Q: The target is a CsoR family transcriptional regulator from the Terrabacteria group, with this sequence: MAESKRYRNEARDEREIKMLKNRLHRMIGQMQGIEKMIDEGRYCGDIILQIGALESALQSFGYMLLNEHLHCCVVNDIHTGKTETMDEVMELIKKLK

The starting design is an 87-residue minibinder: SEEEADAQDARRDPKVKAMERRLGDALKGYLRQFKDSVIALNAAEAQGGGKGEKKAKETRAIIASLLSKILSTLDKLANADKLEEPD

Modelled complex:
């Protein structure tokens, strides 16, 4: 077992989940728009513009999740004298580029 | 050609990209300083006494300032780009 799934220590309430899903639903709509452009035979430059907007939205969503993670977990690290949350955030930033 | 320029414009606004780079670099610096400050806090608390407590108090203030900067920078990165409204 080289990898295991990790879960949040605290569950999100329904409002937090809805806010995240609303942002994802907008990005799903962008993907559906690209699908429609392909069906219509739209110029690839138009499609690439939409891909660029989607890439930016995904990157911003990643930073939103990191912000949430820090809010959730940094106080515990300070209390216990650990740097685990900051080490995790530094590592995860590399994945967002 | 207009089509290629349009595609690059959507993804490659140099001013937005430069700002995101500066914010990312600042974020990395703040995170390193925060980690170092937590280590310093641990050392001050282990020292104890009046001098250890004074140093711990000062270090907690530094940590609070860094945390504020980290959270502000992450918020800017999450919201600062020139995203178009999705369809």
């Amino acid at each position: 077992m080289a990898e295991s799934k990790r879960y949040r220590n605290e569950a999100r309430d329904e409002r937090e989940i809805k806010m995240l899903k609303n942002r994802l639903h907008r990005m799903i709509g962008q993907m559906q728009g690209i699908e429609k452009m392909i069906d219509e035979g739209r110029y690839c430059g138009d499609i690439i513009l939409q891909i660029g907007a989607l890439e930016s939205a995904l990157q911003s969503f990643g930073y939103m999740l990191l912000n949430e993670h820090l809010h959730c977990c940094v106080v515990n690290d300070i209390h216990t004298g650990k740097t685990e949350t900051m080490d995790e955030v530094m590592e995860l930033i590399k994945k967002l580029k | 050609s207009e089509e290629e320029a349009d595609a690059q414009d959507a993804r490659r606004d140099p001013k937005v990209k430069a700002m995101e780079r500066r914010l990312g670099d600042a974020l990395k610096g703040y995170l390193r300083q925060f980690k170092d400050s937590v280590i310093a806090l641990n050392a001050a608390e282990a020292q104890g006494g009046g001098k250890g407590e004074k140093k711990a108090k000062e270090t907690r203030a530094i940590i609070a300032s860094l945390l504020s900067k980290i959270l502000s920078t992450l918020d800017k990165l999450a919201n600062a780009d020139k995203l178009e409204e999705p369809d």

Where do the two meet?

A: Every structure and outcome here is computed, not measured in a lab. The site is mostly helical and largely nonpolar. On the binder's second helix, L27, L31, F34 and V38 cover target V74, I78, G81, T83, M86, V89, M90 and I93. On its third helix, I63, L67, L71, L74, L77 and A78 follow the target from I78 back to Y63. Salt bridges join binder R11 to target E55 and binder K35 to target D87.

Q: Does K28F in the binder strengthen or weaken the complex?

A: It is predicted to do neither. The lysine, on the second helix, only grazes target I93, while phenylalanine rests against target M90 and K94. Binder D25 also gains a salt bridge to target K97, and binder L27 reaches target Y63. The added contacts bring no clear benefit, so the starting design remains the best so far.

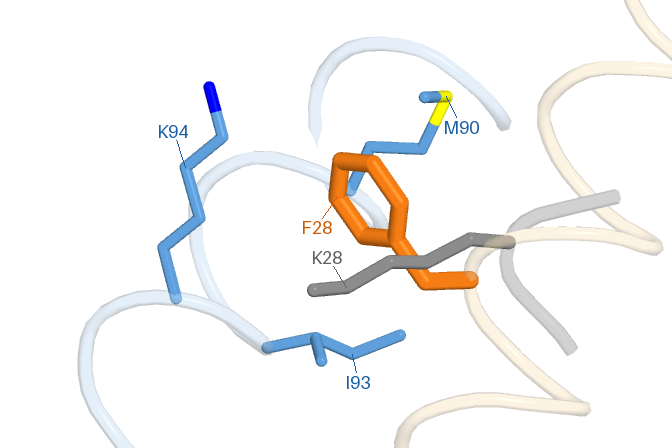
K28F beside target M90, I93 and K94, with the old side chain gray, the new one orange and target residues blue. Here and below, any dashes link polar atoms that lie close in one sampled model; the text goes by what most predictions agree on, which may be fewer bonds.

Q: What's the verdict on E3I?

A: Neutral, with predicted binding about the same. Neither glutamate nor isoleucine keeps a steady hold on the target from this spot in the first helix, which may be why losing the charge matters little. The edit is not kept.

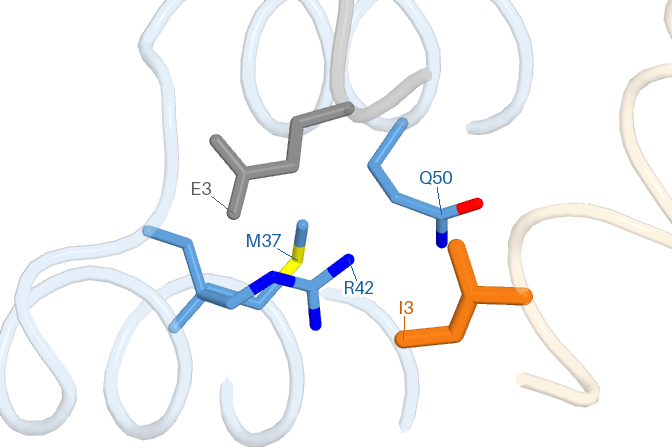
E3I with target M37, R42 and Q50, the old binder laid onto the new pose.

Q: How would you rate A78H?

A: Very harmful to predicted binding, so it is dropped. Binder A78, on the third helix, nestles against target Y63 and M64 and makes a backbone hydrogen bond to target R23. With histidine, the binder cannot be placed reliably. The ring may be too large for a space that suits a methyl group.

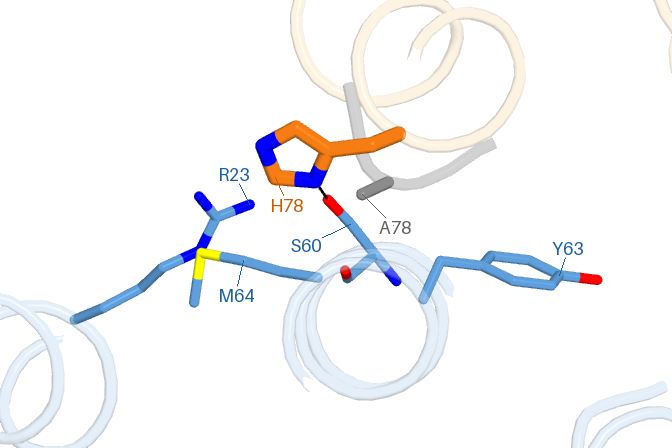
A78H with target R23, S60, Y63 and M64.

Q: Suppose I introduce L77F. What happens to binding?

A: It is predicted to decrease, and leucine stays. Binder L77 lies against the ring of target Y63. Phenylalanine is also nonpolar, but its larger, flatter shape may fit poorly. That is an inference, since this candidate has no trustworthy bound arrangement.

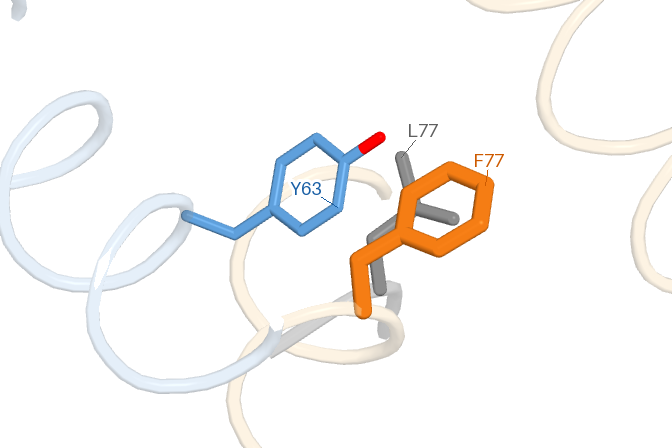
L77F with target Y63.

Q: Does A7E strengthen or weaken the complex?

A: Neither, according to the prediction. This first-helix position has no lasting target contact as alanine or as glutamate, so the new charge apparently finds no partner. The best design so far is unchanged.

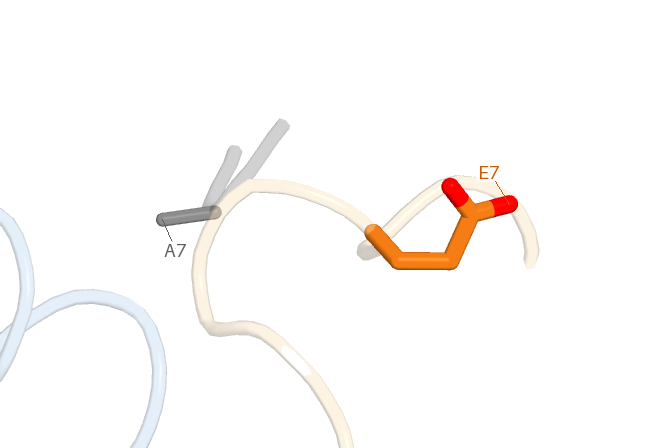
A7E, with the old binder superimposed on the new pose.

Q: What's the verdict on L77I?

A: Unfavourable, with much weaker predicted binding, so it is set aside. Where leucine meets target Y63, isoleucine leaves the binder's placement uncertain. It matches leucine in size but branches closer to the backbone. Together with L77F, this suggests that the position needs leucine's shape as well as its nonpolar character.

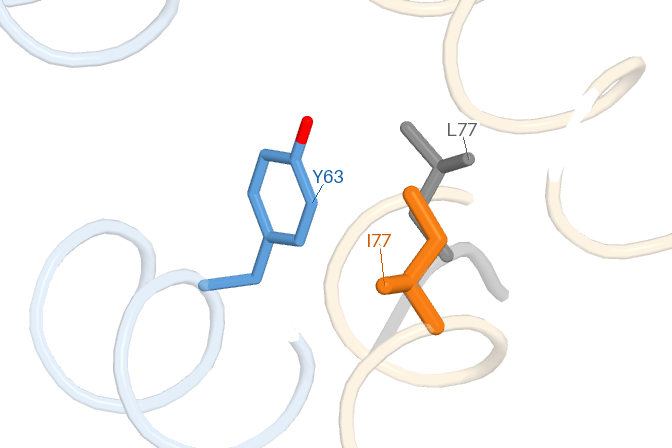
L77I with target Y63.

Q: How does A78V rate?

A: Most likely very harmful, going by the prediction. Alanine's fit against target Y63 and M64 again gives way to a complex that cannot be modelled with confidence. Valine and histidine differ chemically, but both are larger than alanine, so lack of room is a plausible shared cause. Alanine stays.

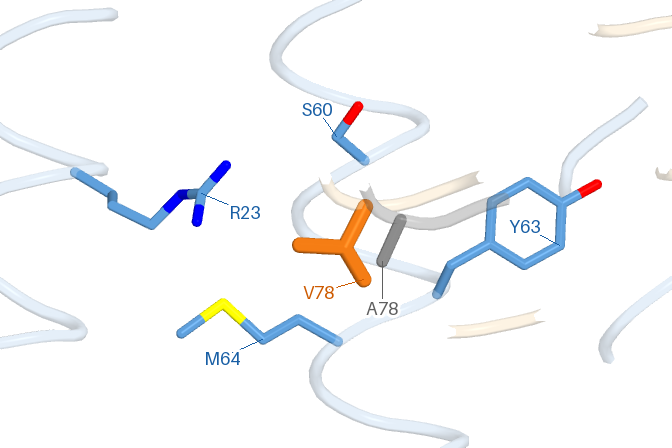
A78V with target R23, S60, Y63 and M64.

Q: If I introduce L67I, what happens to binding?

A: Modelled binding decreases. From the third helix, leucine touches target V74, whereas isoleucine touches target I78 instead. Moving the branch seems to redirect the side chain, and the new contact apparently does not make up for the old. The starting design is still the best so far.

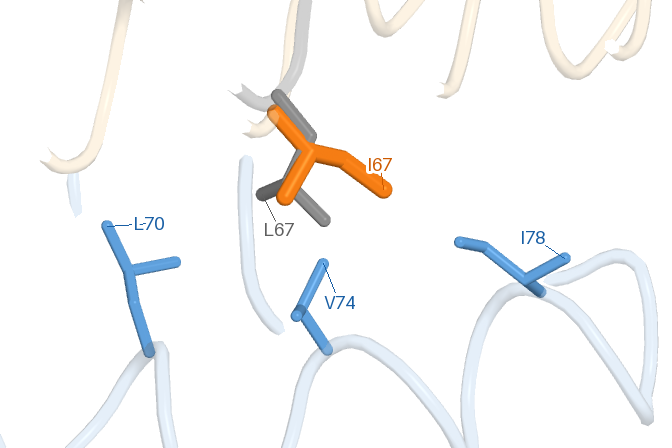
L67I with target L70, V74 and I78.

Q: Does P86D strengthen or weaken the complex?

A: It is expected to do neither. Proline and aspartate both lack a steady target contact from this loop at the binder's end, so the change probably has little bearing on the interface. The edit is not kept.

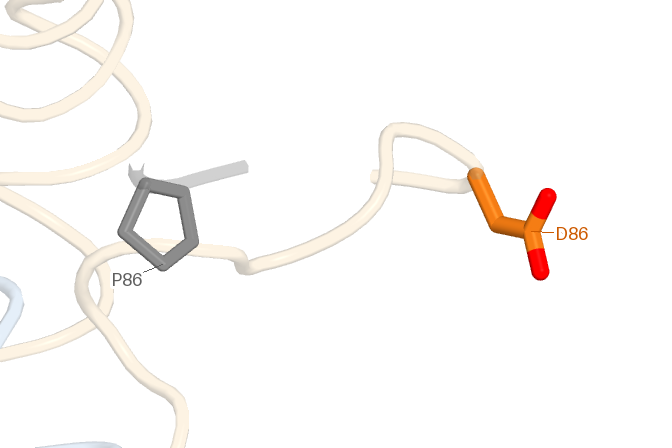
P86D, with the old binder laid onto the new pose.

Q: What's the verdict on L71F?

A: Favourable: predicted binding improves greatly. Both side chains reach from the third helix to target L70 and H71. The broad aromatic ring probably covers that leucine and histidine surface more fully. Elsewhere, binder E20 gains a hydrogen bond to target Q59, and binder L31 loses touch with target M86. This becomes the best design so far, and F71 is carried forward.

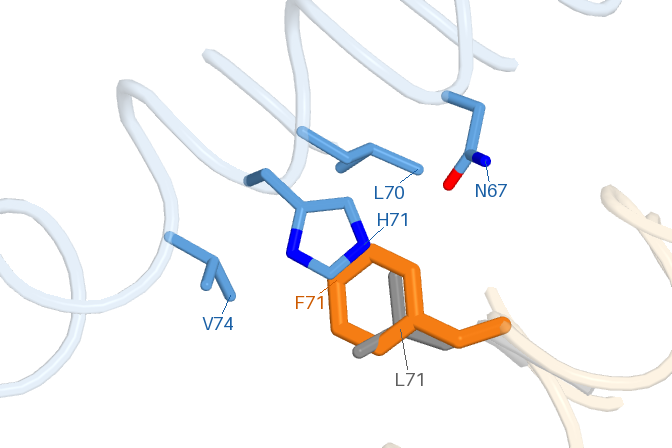
L71F with target N67, L70, H71 and V74.

Q: How would you rate V38R?

A: Most likely harmful, with weaker predicted binding. On the second helix, valine sits against target G81 and T83. Arginine reaches target D77 instead, forming a salt bridge and a hydrogen bond to its backbone. Other contacts appear, including binder L31 and L74 with target L70, but binder F34 loses target V74 and I78, and binder K35 loses target T83. The long, charged side chain may unsettle neighbouring packing, and valine stays.

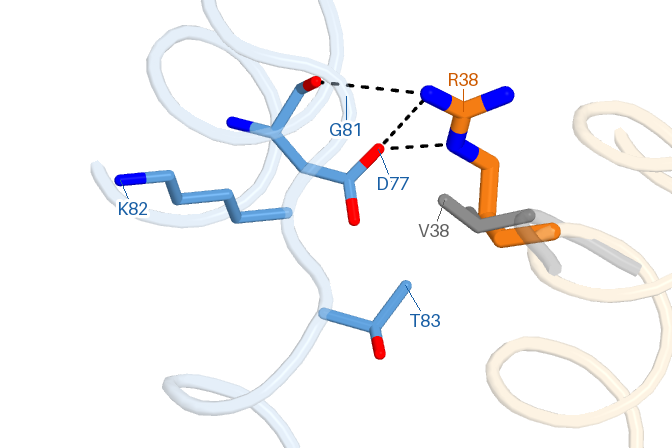
V38R with target D77, G81, K82 and T83.

Q: Say I introduce E84L. What happens to binding?

A: Predicted binding stays about the same, and the edit is not kept. Glutamate, late in the third helix, just brushes target S56, and leucine has no steady partner. Binder E4 and Q8 gain contacts with target R26 and Q30, while binder R11 leaves target I48, G52 and E55 and approaches the like-charged target R23. These changes may offset one another.

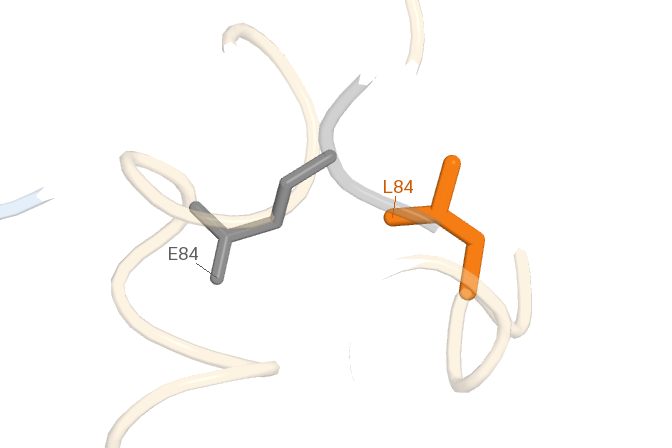
E84L, with the old binder laid onto the new pose.

Q: Does F34L strengthen or weaken the complex?

A: It is predicted to strengthen it. On the second helix, phenylalanine touches target V74, I78 and M86, while leucine keeps only M86. However, binder L31 now reaches target L70, binder V38 reaches target M86, and binder D25 forms a salt bridge with target K97. The smaller side chain may let the helix settle more comfortably. The best design so far now carries both L71F and F34L.

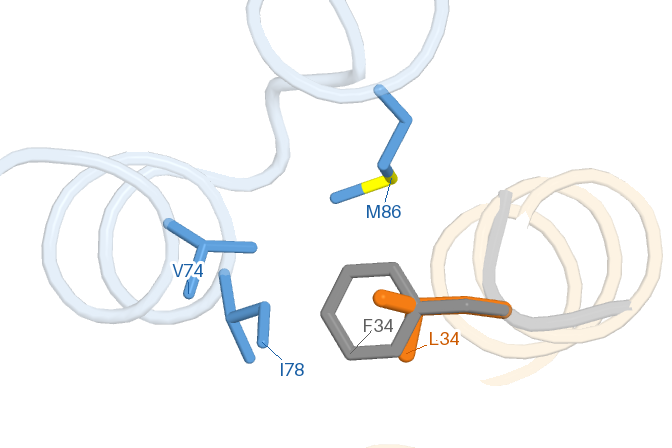
F34L with target V74, I78 and M86.

Q: What's the verdict on D6L?

A: Unfavourable, with weaker modelled binding, so it is dropped. Neither residue holds a steady target contact from the first helix. Binder L27 gains target Y63, but binder R11 loses target G52, and binder E20 loses its hydrogen bond to target Q59. The contacts do not explain how this edit produces those changes.

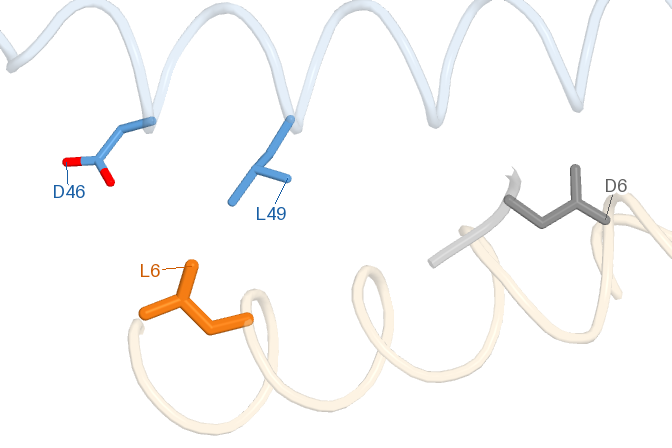
D6L with target D46 and L49, the old binder superimposed on the new pose.

Q: How does L74D rate?

A: Very harmful to predicted binding. Leucine, on the third helix, leans on target N67. Aspartate hydrogen-bonds to that residue and touches target L70, but the binder shifts. Despite new contacts elsewhere, binder R11 loses target I48 and G52 and its salt bridge to target E55. Placing a charge among nonpolar neighbours probably costs more than the hydrogen bond returns. Leucine stays.

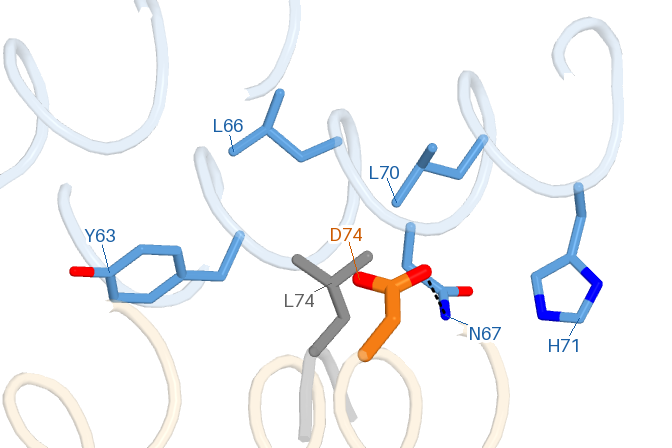
L74D with target Y63, L66, N67, L70 and H71.

Q: If I introduce L74H, what happens to binding?

A: It is predicted to decrease sharply, and the edit is not kept. Histidine retains leucine's contact with target N67, adds target Y63 and L70, and hydrogen-bonds to the backbone of Y63. Yet binder R11 again loses the same partners. Aspartate and histidine both add a hydrogen bond and both fare far worse, which suggests that polar groups suit this position poorly.

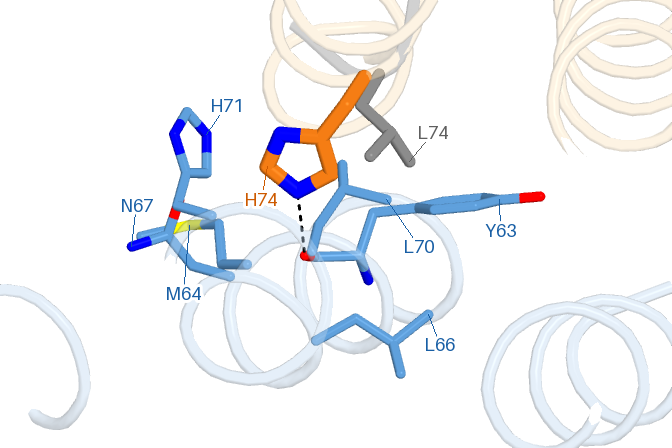
L74H with target Y63, M64, L66, N67, L70 and H71.

Q: Which design is best overall?

A: The one with L71F and F34L, which is predicted to bind far better than the start and has a confidently modelled interface: SEEEADAQDARRDPKVKAMERRLGDALKGYLRQLKDSVIALNAAEAQGGGKGEKKAKETRAIIASLLSKIFSTLDKLANADKLEEPD

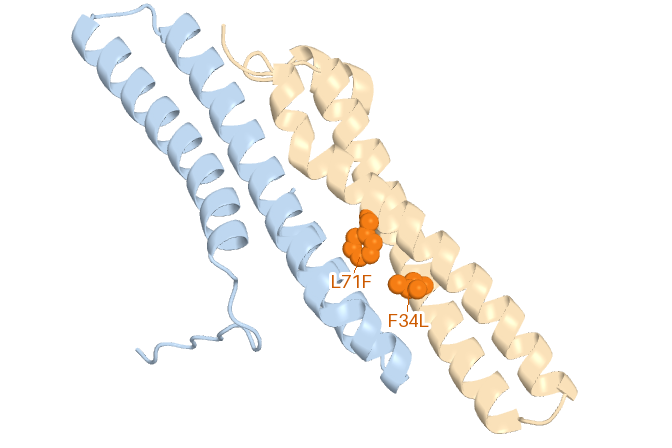
The final complex, with the target pale blue, the binder pale orange and the side chains changed by F34L and L71F as orange spheres.

Q: What does this target want from a binder?

A: The predictions favour a closely fitted nonpolar face on the binder's second and third helices. On the third, that means an aromatic F71 against target L70 and H71, leucines at 67, 74 and 77, and a small A78 beside target Y63 and M64. On the second, they favour leucine over phenylalanine at 34 and a compact V38, with binder L27 and L31 extending the packing. Binder R11, D25 and K35 add salt bridges, though no edit tests these directly. The predictions argue against extra bulk at binder position 78, isoleucine at 67 or 77, phenylalanine at 77, polar groups at 74, arginine at 38 and leucine at 6.